# A nanobody against an acidic helix of a DUF2218 protein

Carboxylates are costly to bury, because whatever covers them must make up for the water they lose. This site on a DUF2218 domain-containing protein from Actinomycetes posed that problem: a helix carried acidic side chains among hydrophobic ones, beside a short loop and a strand bearing a tryptophan. All structures and binding effects here were predicted by computation, and none was measured.

Target sequence: MPTTTLVTSVQLSKAEALEILSDALSASWVSDDPGEVTLALHDGVMLSIEVPKFGEDLPLTLDCHHRDPKVLEQVVNQVVSTLTGTLGWTIHIPL

Starting nanobody: QVQLQESGGGLVQPGGSLRLSCAASGFPIRLFSVGWVRQAPGEGREWVSAITGVTGKTYYADSVKGRFTIARDNVKNTLYLLMDSLKSDDTAVYYCARVRQRGGGPDFEILYWGQGTQVTVSS

Structure prediction before any mutation:
Amino acid sequence: MPTTTLVTSVQLSKAEALEILSDALSASWVSDDPGEVTLALHDGVMLSIEVPKFGEDLPLTLDCHHRDPKVLEQVVNQVVSTLTGTLGWTIHIPL
Amino acid sequence: QVQLQESGGGLVQPGGSLRLSCAASGFPIRLFSVGWVRQAPGEGREWVSAITGVTGKTYYADSVKGRFTIARDNVKNTLYLLMDSLKSDDTAVYYCARVRQRGGGPDFEILYWGQGTQVTVSS
Repeated sequence: MPTTTLVTSVQLSKAEALEILSDALSASWVSDDPGEVTLALHDGVMLSIEVPKFGEDLPLTLDCHHRDPKVLEQVVNQVVSTLTGTLGWTIHIPL
Repeated sequence: QVQLQESGGGLVQPGGSLRLSCAASGFPIRLFSVGWVRQAPGEGREWVSAITGVTGKTYYADSVKGRFTIARDNVKNTLYLLMDSLKSDDTAVYYCARVRQRGGGPDFEILYWGQGTQVTVSS
């Protein structure tokens, strides 16, 4: 499945990140499992969050998924625009 | 640590107006949702109003809609509740709360709340 990874400039807990991102992106939480929550963006794009664990000094990472790479690209561009413009985050997309 | 300190309560006549304030610390209200909850004597807590952090969308319980206005000052990290057309049924302790919106609708989970400020509406 096509995936785009966004490396952010911020260090937040997963709960804080879900709260801020669901607000900023107008996204819904997908899953009743408290340990595994994904955000549903528009056009069927799914966003999952990875935060550093034990002693790691790594920034928050977001993984966007969609079966259609064109849809994925369009939605990712909108996500990056929102995160950089509204939240002031720096976003890097690794090769 | 999260701290929420309410002020501005008091005694007011029916039809009167009052402004509550809440000084928040330990989190930025520009990023996290905050709101007001009230509790009358012998009753459970009743949700009153909330404002979402990033988008600033406002929500009101039906019992206060059109009479109360939630507002915030993100620079001062302060939440307000402007109450107009007060009724005796509005008599309660009002709590400032950090809340979390669920499902994108008007359903909010209360995460933290303050000490409360008394509002009494009587002749």

Residues are numbered sequentially along each chain, without an antibody numbering scheme.

In the starting nanobody, Leu31 and Phe32 of CDR1 lay against the target's Ile20, with Phe32 also reaching Glu16. In CDR2, the backbones of Gly53, Val54 and Thr55 hydrogen-bonded to the target's Asp23, as did the Thr55 side chain. In CDR3, Arg98 formed a salt bridge with the target's Glu19, and Arg100 rested against its Glu19 and Trp29. This design was the first running best, and every mutation below was in the nanobody.

## CDR2 at the target's Asp23

Gly53Ala made the nanobody far less likely to bind, by the model. The glycine backbone had bonded to the target's Asp23, whereas the variant could not be placed reliably. Even a methyl group may have crowded the aspartate, or the loop may have needed backbone angles that only glycine adopts easily.

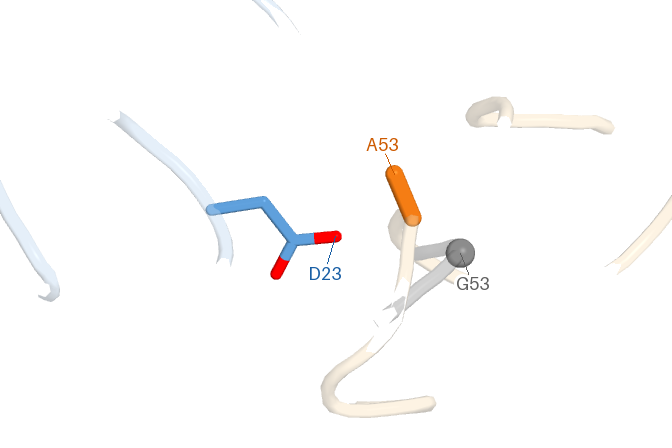
Gly53Ala is overlaid on the earlier pose by target Asp23, with the old residue gray, the new orange and the target blue. These views use one predicted model apiece and draw its polar contacts as dashes; only those that persist from model to model count as bonds in the text.

Gly53Asn with Val54Arg also left predicted binding much less likely. Both original backbones had bonded to the target's Asp23, and the valine had touched its Ala24 and Leu87. No dependable complex emerged. Crowding at 53 or a charge on that hydrophobic patch could each have been responsible.

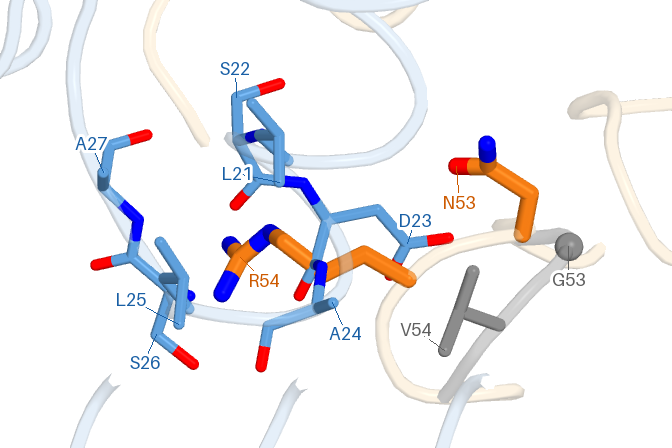
Gly53Asn and Val54Arg are overlaid on the earlier pose near target Asp23 and Ala24.

## CDR1 and CDR3 from the target's Glu19 to its Trp29

The variant carrying Arg100Phe and Gln101Arg was far less likely to bind, by the model. Arg100 had leaned on the target's Glu19 and Trp29, while Gln101 had no lasting partner. The new pose was uncertain, and the two mutations' effects could not be separated.

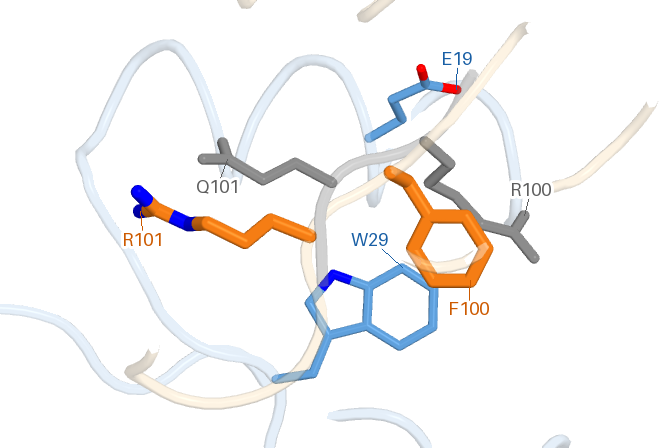
Arg100Phe and Gln101Arg appear with target Glu19 and Trp29.

Ser33Gly with Arg100Leu raised the modelled likelihood of binding, and both entered the running best. Ser33 had only grazed the target's Glu19, but Gly33 hydrogen-bonded to it through the backbone. Leu100 stayed against Glu19, though without the arginine's contact to target Trp29. Removing the serine side chain may have let the carboxylate approach the main chain, but the gain belonged to the pair.

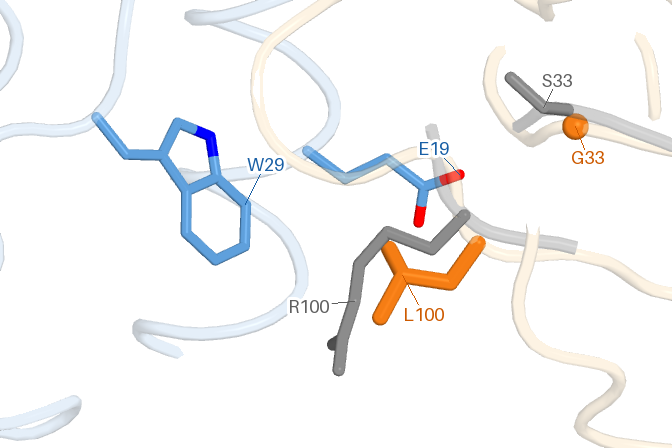
Ser33Gly and Arg100Leu are shown beside target Glu19 and Trp29.

With Gly104Pro, the model judged binding more likely, and the proline was carried forward. The glycine had held no stable contact, whereas Pro104 settled against the target's Ser26. Elsewhere, Phe32 gained contact with target Glu19, Leu100 reached target Trp29, and Arg102 formed a main-chain hydrogen bond with the Trp29 backbone. Proline restricts backbone rotation, so it plausibly held CDR3 in a shape that suited the strand.

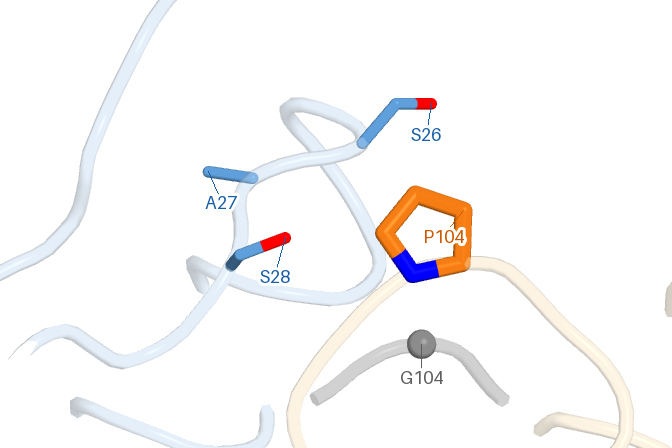
Gly104Pro is drawn with target Ser26, Ala27 and Ser28.

Leu100Pro made predicted binding far less likely. Leucine had spanned the target's Glu19 and Trp29, and the variant had no trustworthy pose. Proline has a shorter reach and may have bent the loop unfavorably, a reminder that the value of rigidity depends on where it is placed.

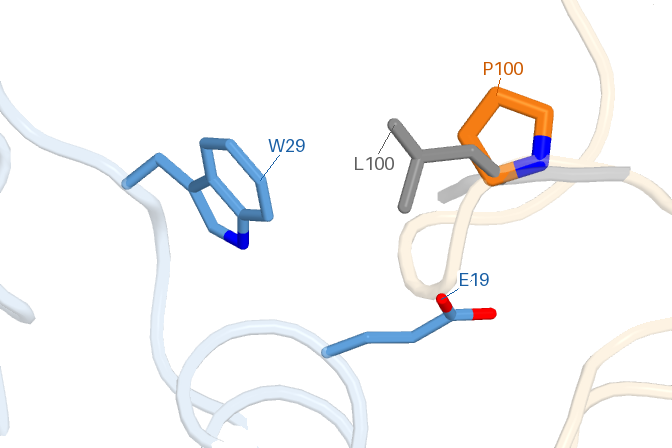
Leu100Pro is superimposed on the earlier pose near target Glu19 and Trp29.

## The loops along the acidic helix

By the model, Gly53Asp was much less likely to bind than the running best. The backbone bond to the target's Asp23 gave way to an unsettled complex. Repulsion between carboxylates could have contributed, but neutral alanine had also fared badly, which pointed to the loss of glycine itself.

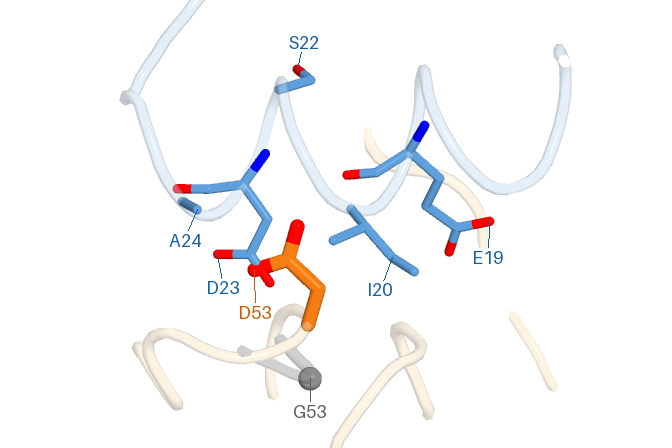
Gly53Asp is overlaid on the earlier pose by target Glu19, Ile20 and Asp23.

Combining Gly33Tyr with Gly53Tyr sharply lowered the computed likelihood of binding. In the running best, Gly33 now only brushed the target's Glu19, while Gly53 still bonded to its Asp23. The variant could not be positioned with confidence, probably because there was little room for aromatic rings so near the helix.

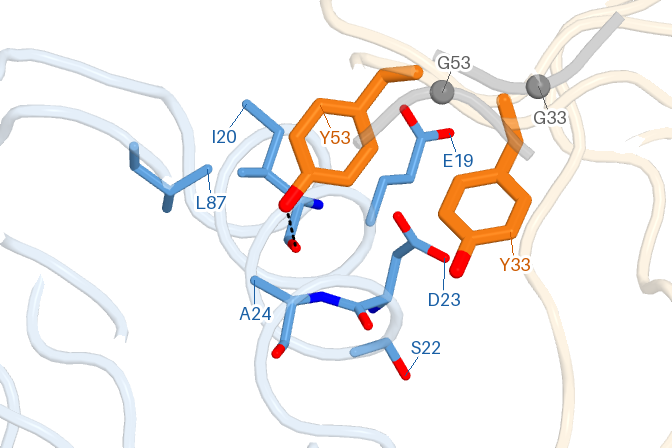
Gly33Tyr and Gly53Tyr appear with target Glu19, Ile20, Asp23 and Leu87.

Leu100Phe was far less likely to bind, according to the model. The ring met the target's Glu19 and Trp29 as leucine had, but the nanobody's Pro104 came away from target Ser26. The bulkier residue seemed to keep its own contacts at the expense of the loop beyond it.

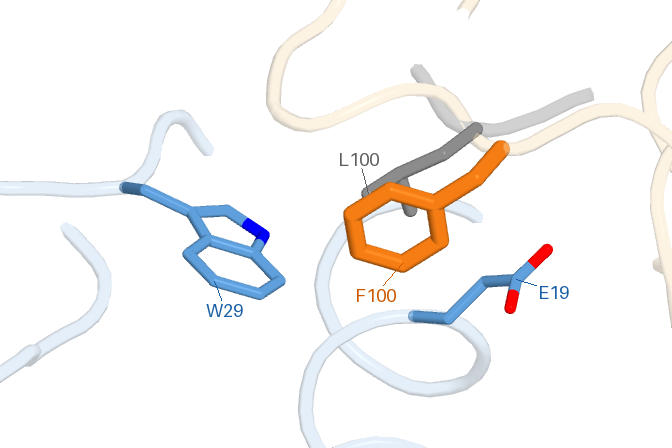
Leu100Phe is shown with target Glu19 and Trp29.

For Gly53Arg, the predicted chance of binding fell steeply. Arginine might seem a natural partner for the target's Asp23, yet no reliable arrangement replaced the glycine's backbone bond. Small, acidic and basic replacements had now all scored poorly, suggesting a limit set by space or backbone shape.

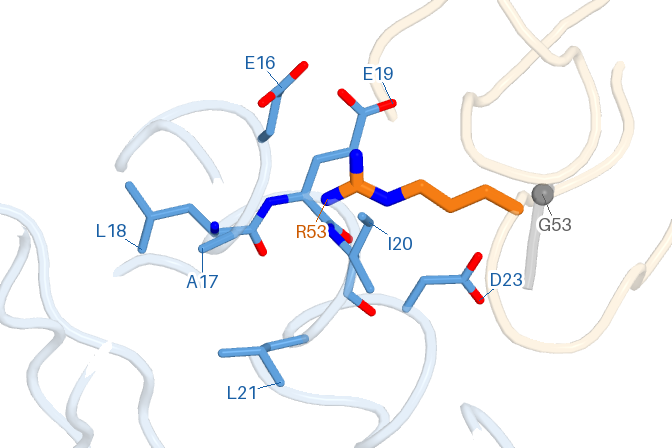
Gly53Arg is superimposed on the earlier pose near target Glu16, Glu19, Ile20 and Asp23.

## The CDR3 tip and the helix contacts

Arg102Asn together with Gly105Pro made binding far less likely in the model. Arg102 had lain against the target's Trp29 and bonded to its backbone, while Gly105 had no consistent contact. The variant's placement was uncertain. A shorter side chain may have covered the tryptophan poorly, or the proline may have distorted the turn.

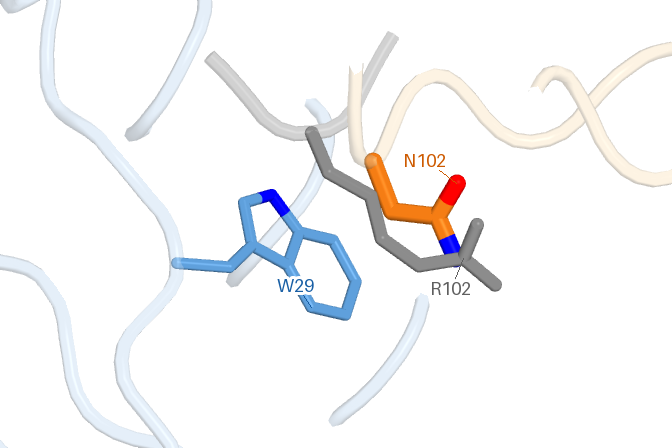
Arg102Asn is drawn beside target Trp29.

Gly33Ala greatly reduced the modelled likelihood of binding. Alanine, like glycine, only skimmed the target's Glu19, but the nanobody's Pro104 lost its contact with target Ser26. The local contacts did not explain so large an effect, although the added methyl might have shifted how the nanobody sat.

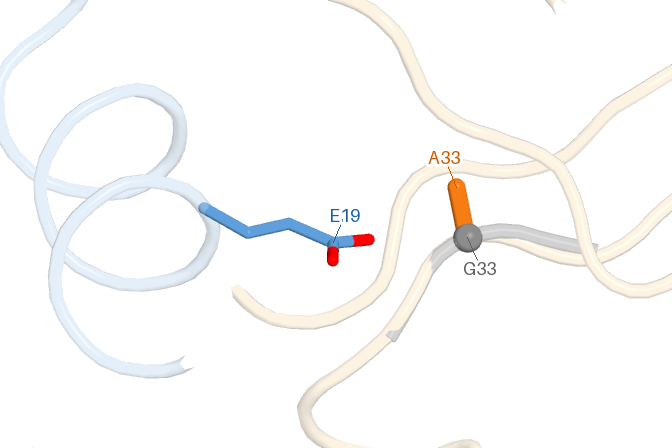
Gly33Ala appears next to target Glu19.

Pro104Gln left the nanobody about as likely to bind, by the model, and the running best kept its proline. Glutamine preserved the contact with the target's Ser26 and added a hydrogen bond to the backbone of its Ala27. The proline ring was thus not essential. The new bond may have offset greater flexibility, or either side chain may have sufficed by reaching Ser26.

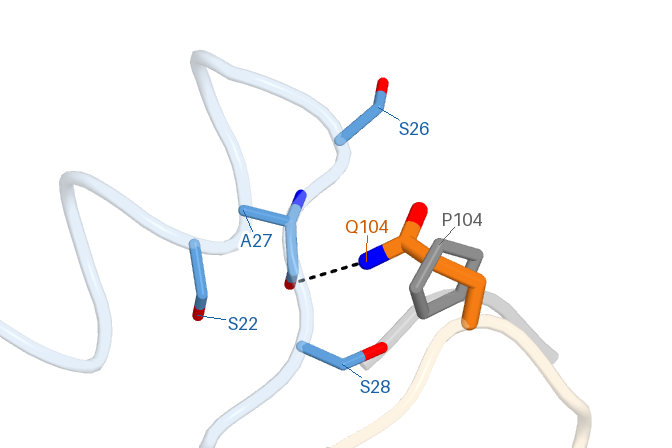
Pro104Gln is shown among target Ser22, Ser26, Ala27 and Ser28.

The model rated Val54Arg with Arg102Glu much less likely to bind. Val54 had nestled among the target's Ile20, Asp23, Ala24 and Leu87, and Arg102 had engaged its Trp29. No credible pose remained. A long cation probably suited the largely hydrophobic patch poorly, and glutamate added negative charge near an acidic surface, but neither mutation was tested alone.

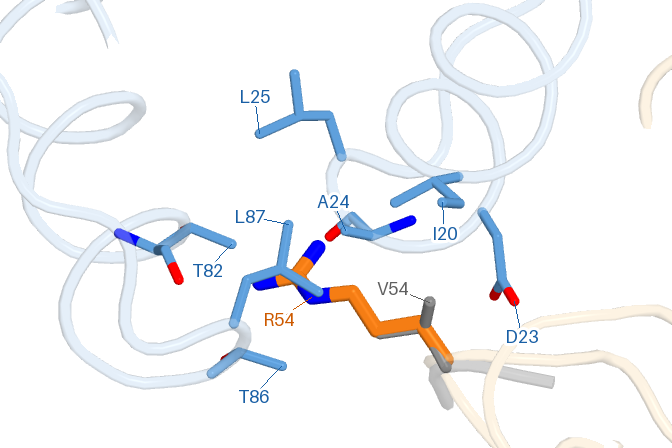
Val54Arg is overlaid on the earlier pose near target Ile20, Asp23, Ala24 and Leu87.

## Beside the CDR1 and CDR2 glycines

Val34Ser made binding more likely, by the model, and joined the running best. Neither valine nor serine kept in contact with the target, so direct interactions did not explain the gain. An effect on the shape of CDR1 around the neighboring Gly33 was one possibility.

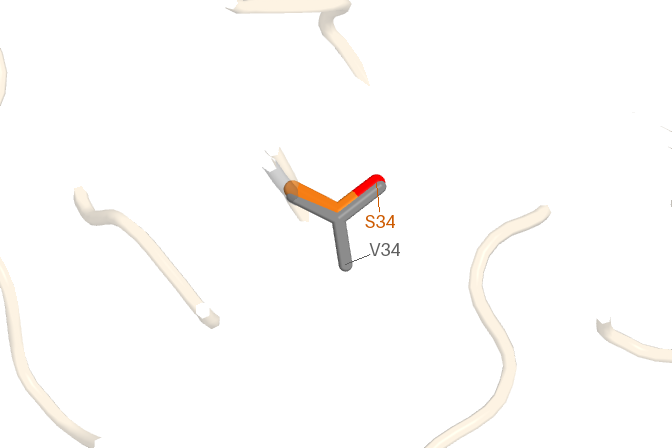
Val34Ser is shown with no target residue near enough to draw.

Thr52Asn made the computed prospect of binding far poorer. Threonine had made only glancing contact with the target's Asp23, yet the variant lacked a well-defined pose. The branched threonine may have supported the adjoining turn, whose backbone held that aspartate.

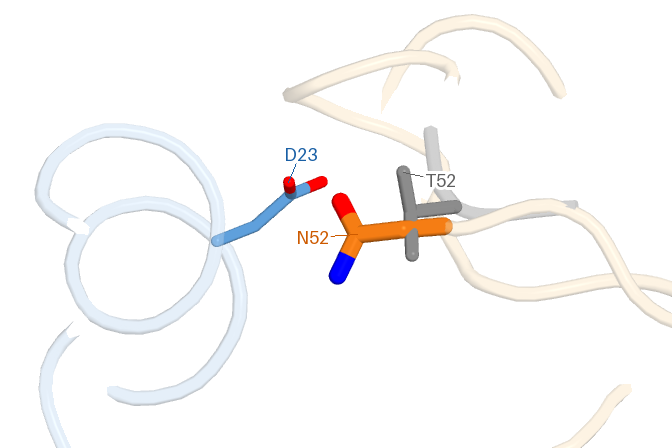
Thr52Asn is superimposed on the earlier pose by target Asp23.

## CDR3 against the target's Trp29

Leu100Phe, now tried with Ser34 present, was again far less likely to bind in the model. Phenylalanine retained the contacts with the target's Glu19 and Trp29, but Arg102 lost its backbone bond to Trp29, and Pro104 left target Ser26. Seeing Pro104 detach in both backgrounds strengthened the inference that the ring displaced CDR3.

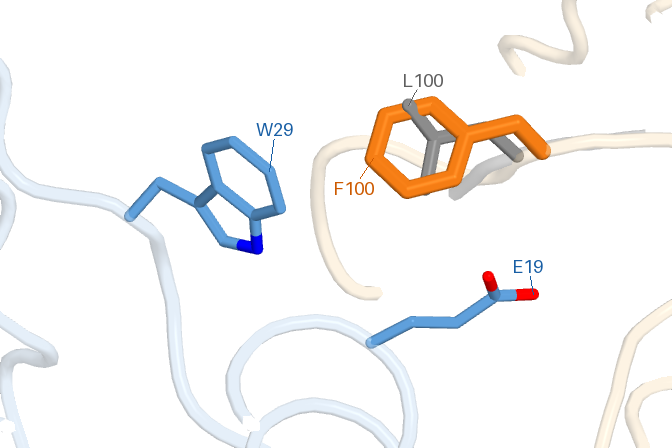
Leu100Phe is drawn alongside target Glu19 and Trp29.

With Leu31His and Leu100Val, predicted binding became much less likely. Histidine still lay on the target's Ile20, whereas valine kept target Glu19 but no longer reached Trp29. The Arg102 backbone bond and the Pro104 contact also disappeared. This pattern suggested that valine was too short, though a cost from histidine could not be excluded.

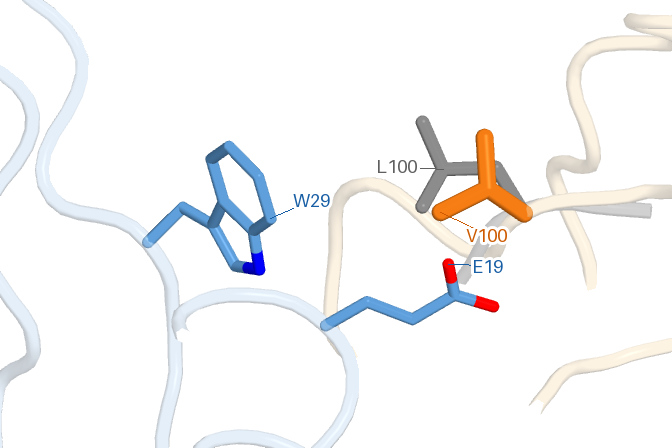
Leu100Val appears with target Glu19 and Trp29.

Pairing Leu100Phe with Arg102Phe gave a variant far less likely to bind, by the model. Phe100 touched the target's Glu19 but not its Trp29, while Phe102 merely brushed Trp29 and lacked the arginine's backbone bond. Pro104 again parted from target Ser26. Since Leu100Phe was damaging alone, the share due to Arg102Phe remained unclear.

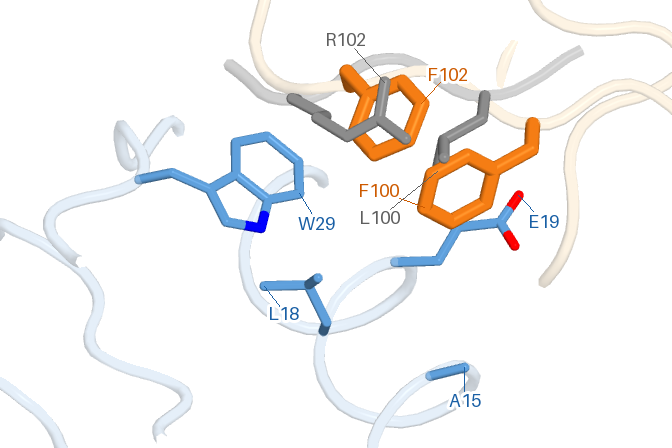
Leu100Phe and Arg102Phe are shown with target Ala15, Leu18, Glu19 and Trp29.

## The whole interface

The best design overall carried Ser33Gly, Val34Ser, Arg100Leu and Gly104Pro. By the model it was far more likely to bind than the start, and its confidently predicted interface included the hydrogen bond from the Gly33 backbone to the target's Glu19.

Final nanobody: QVQLQESGGGLVQPGGSLRLSCAASGFPIRLFGSGWVRQAPGEGREWVSAITGVTGKTYYADSVKGRFTIARDNVKNTLYLLMDSLKSDDTAVYYCARVLQRGPGPDFEILYWGQGTQVTVSS

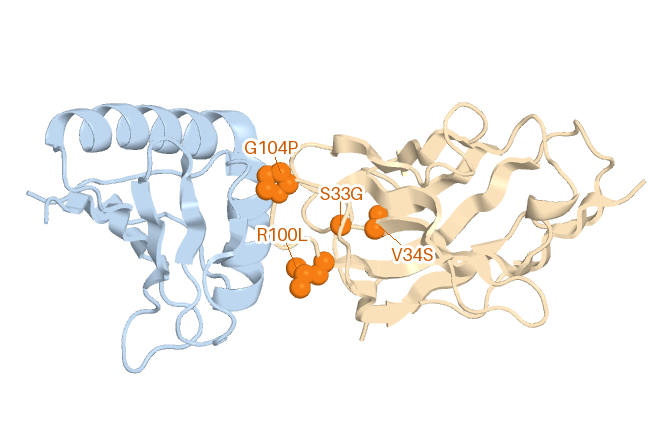
The final complex shows the target in pale blue and the nanobody in pale orange, with side chains that differ from the start as orange spheres.

The predictions favored a binder that met the target's carboxylates closely with its backbone. Target Asp23 was held by Gly53, Val54 and Thr55, and target Glu19 by Gly33 together with the Arg98 salt bridge. Hydrophobic side chains at binder positions 31, 32 and 54 covered the target's Ile20, with Val54 extending to its Ala24 and Leu87. Just outside these contacts, serine was preferred to valine at 34, and threonine to asparagine at 52.

In CDR3, the predictions favored a medium-sized aliphatic leucine at 100, arginine at 102 lying along the target's Trp29 with their backbones bonded, and proline or glutamine at 104 against its Ser26. They argued against replacing the glycine at 53, adding even alanine's methyl at 33, or putting phenylalanine or proline at 100. Arginine at 54, valine at 100 and replacements of Arg102 also appeared unfavorable, although each was seen only alongside another mutation.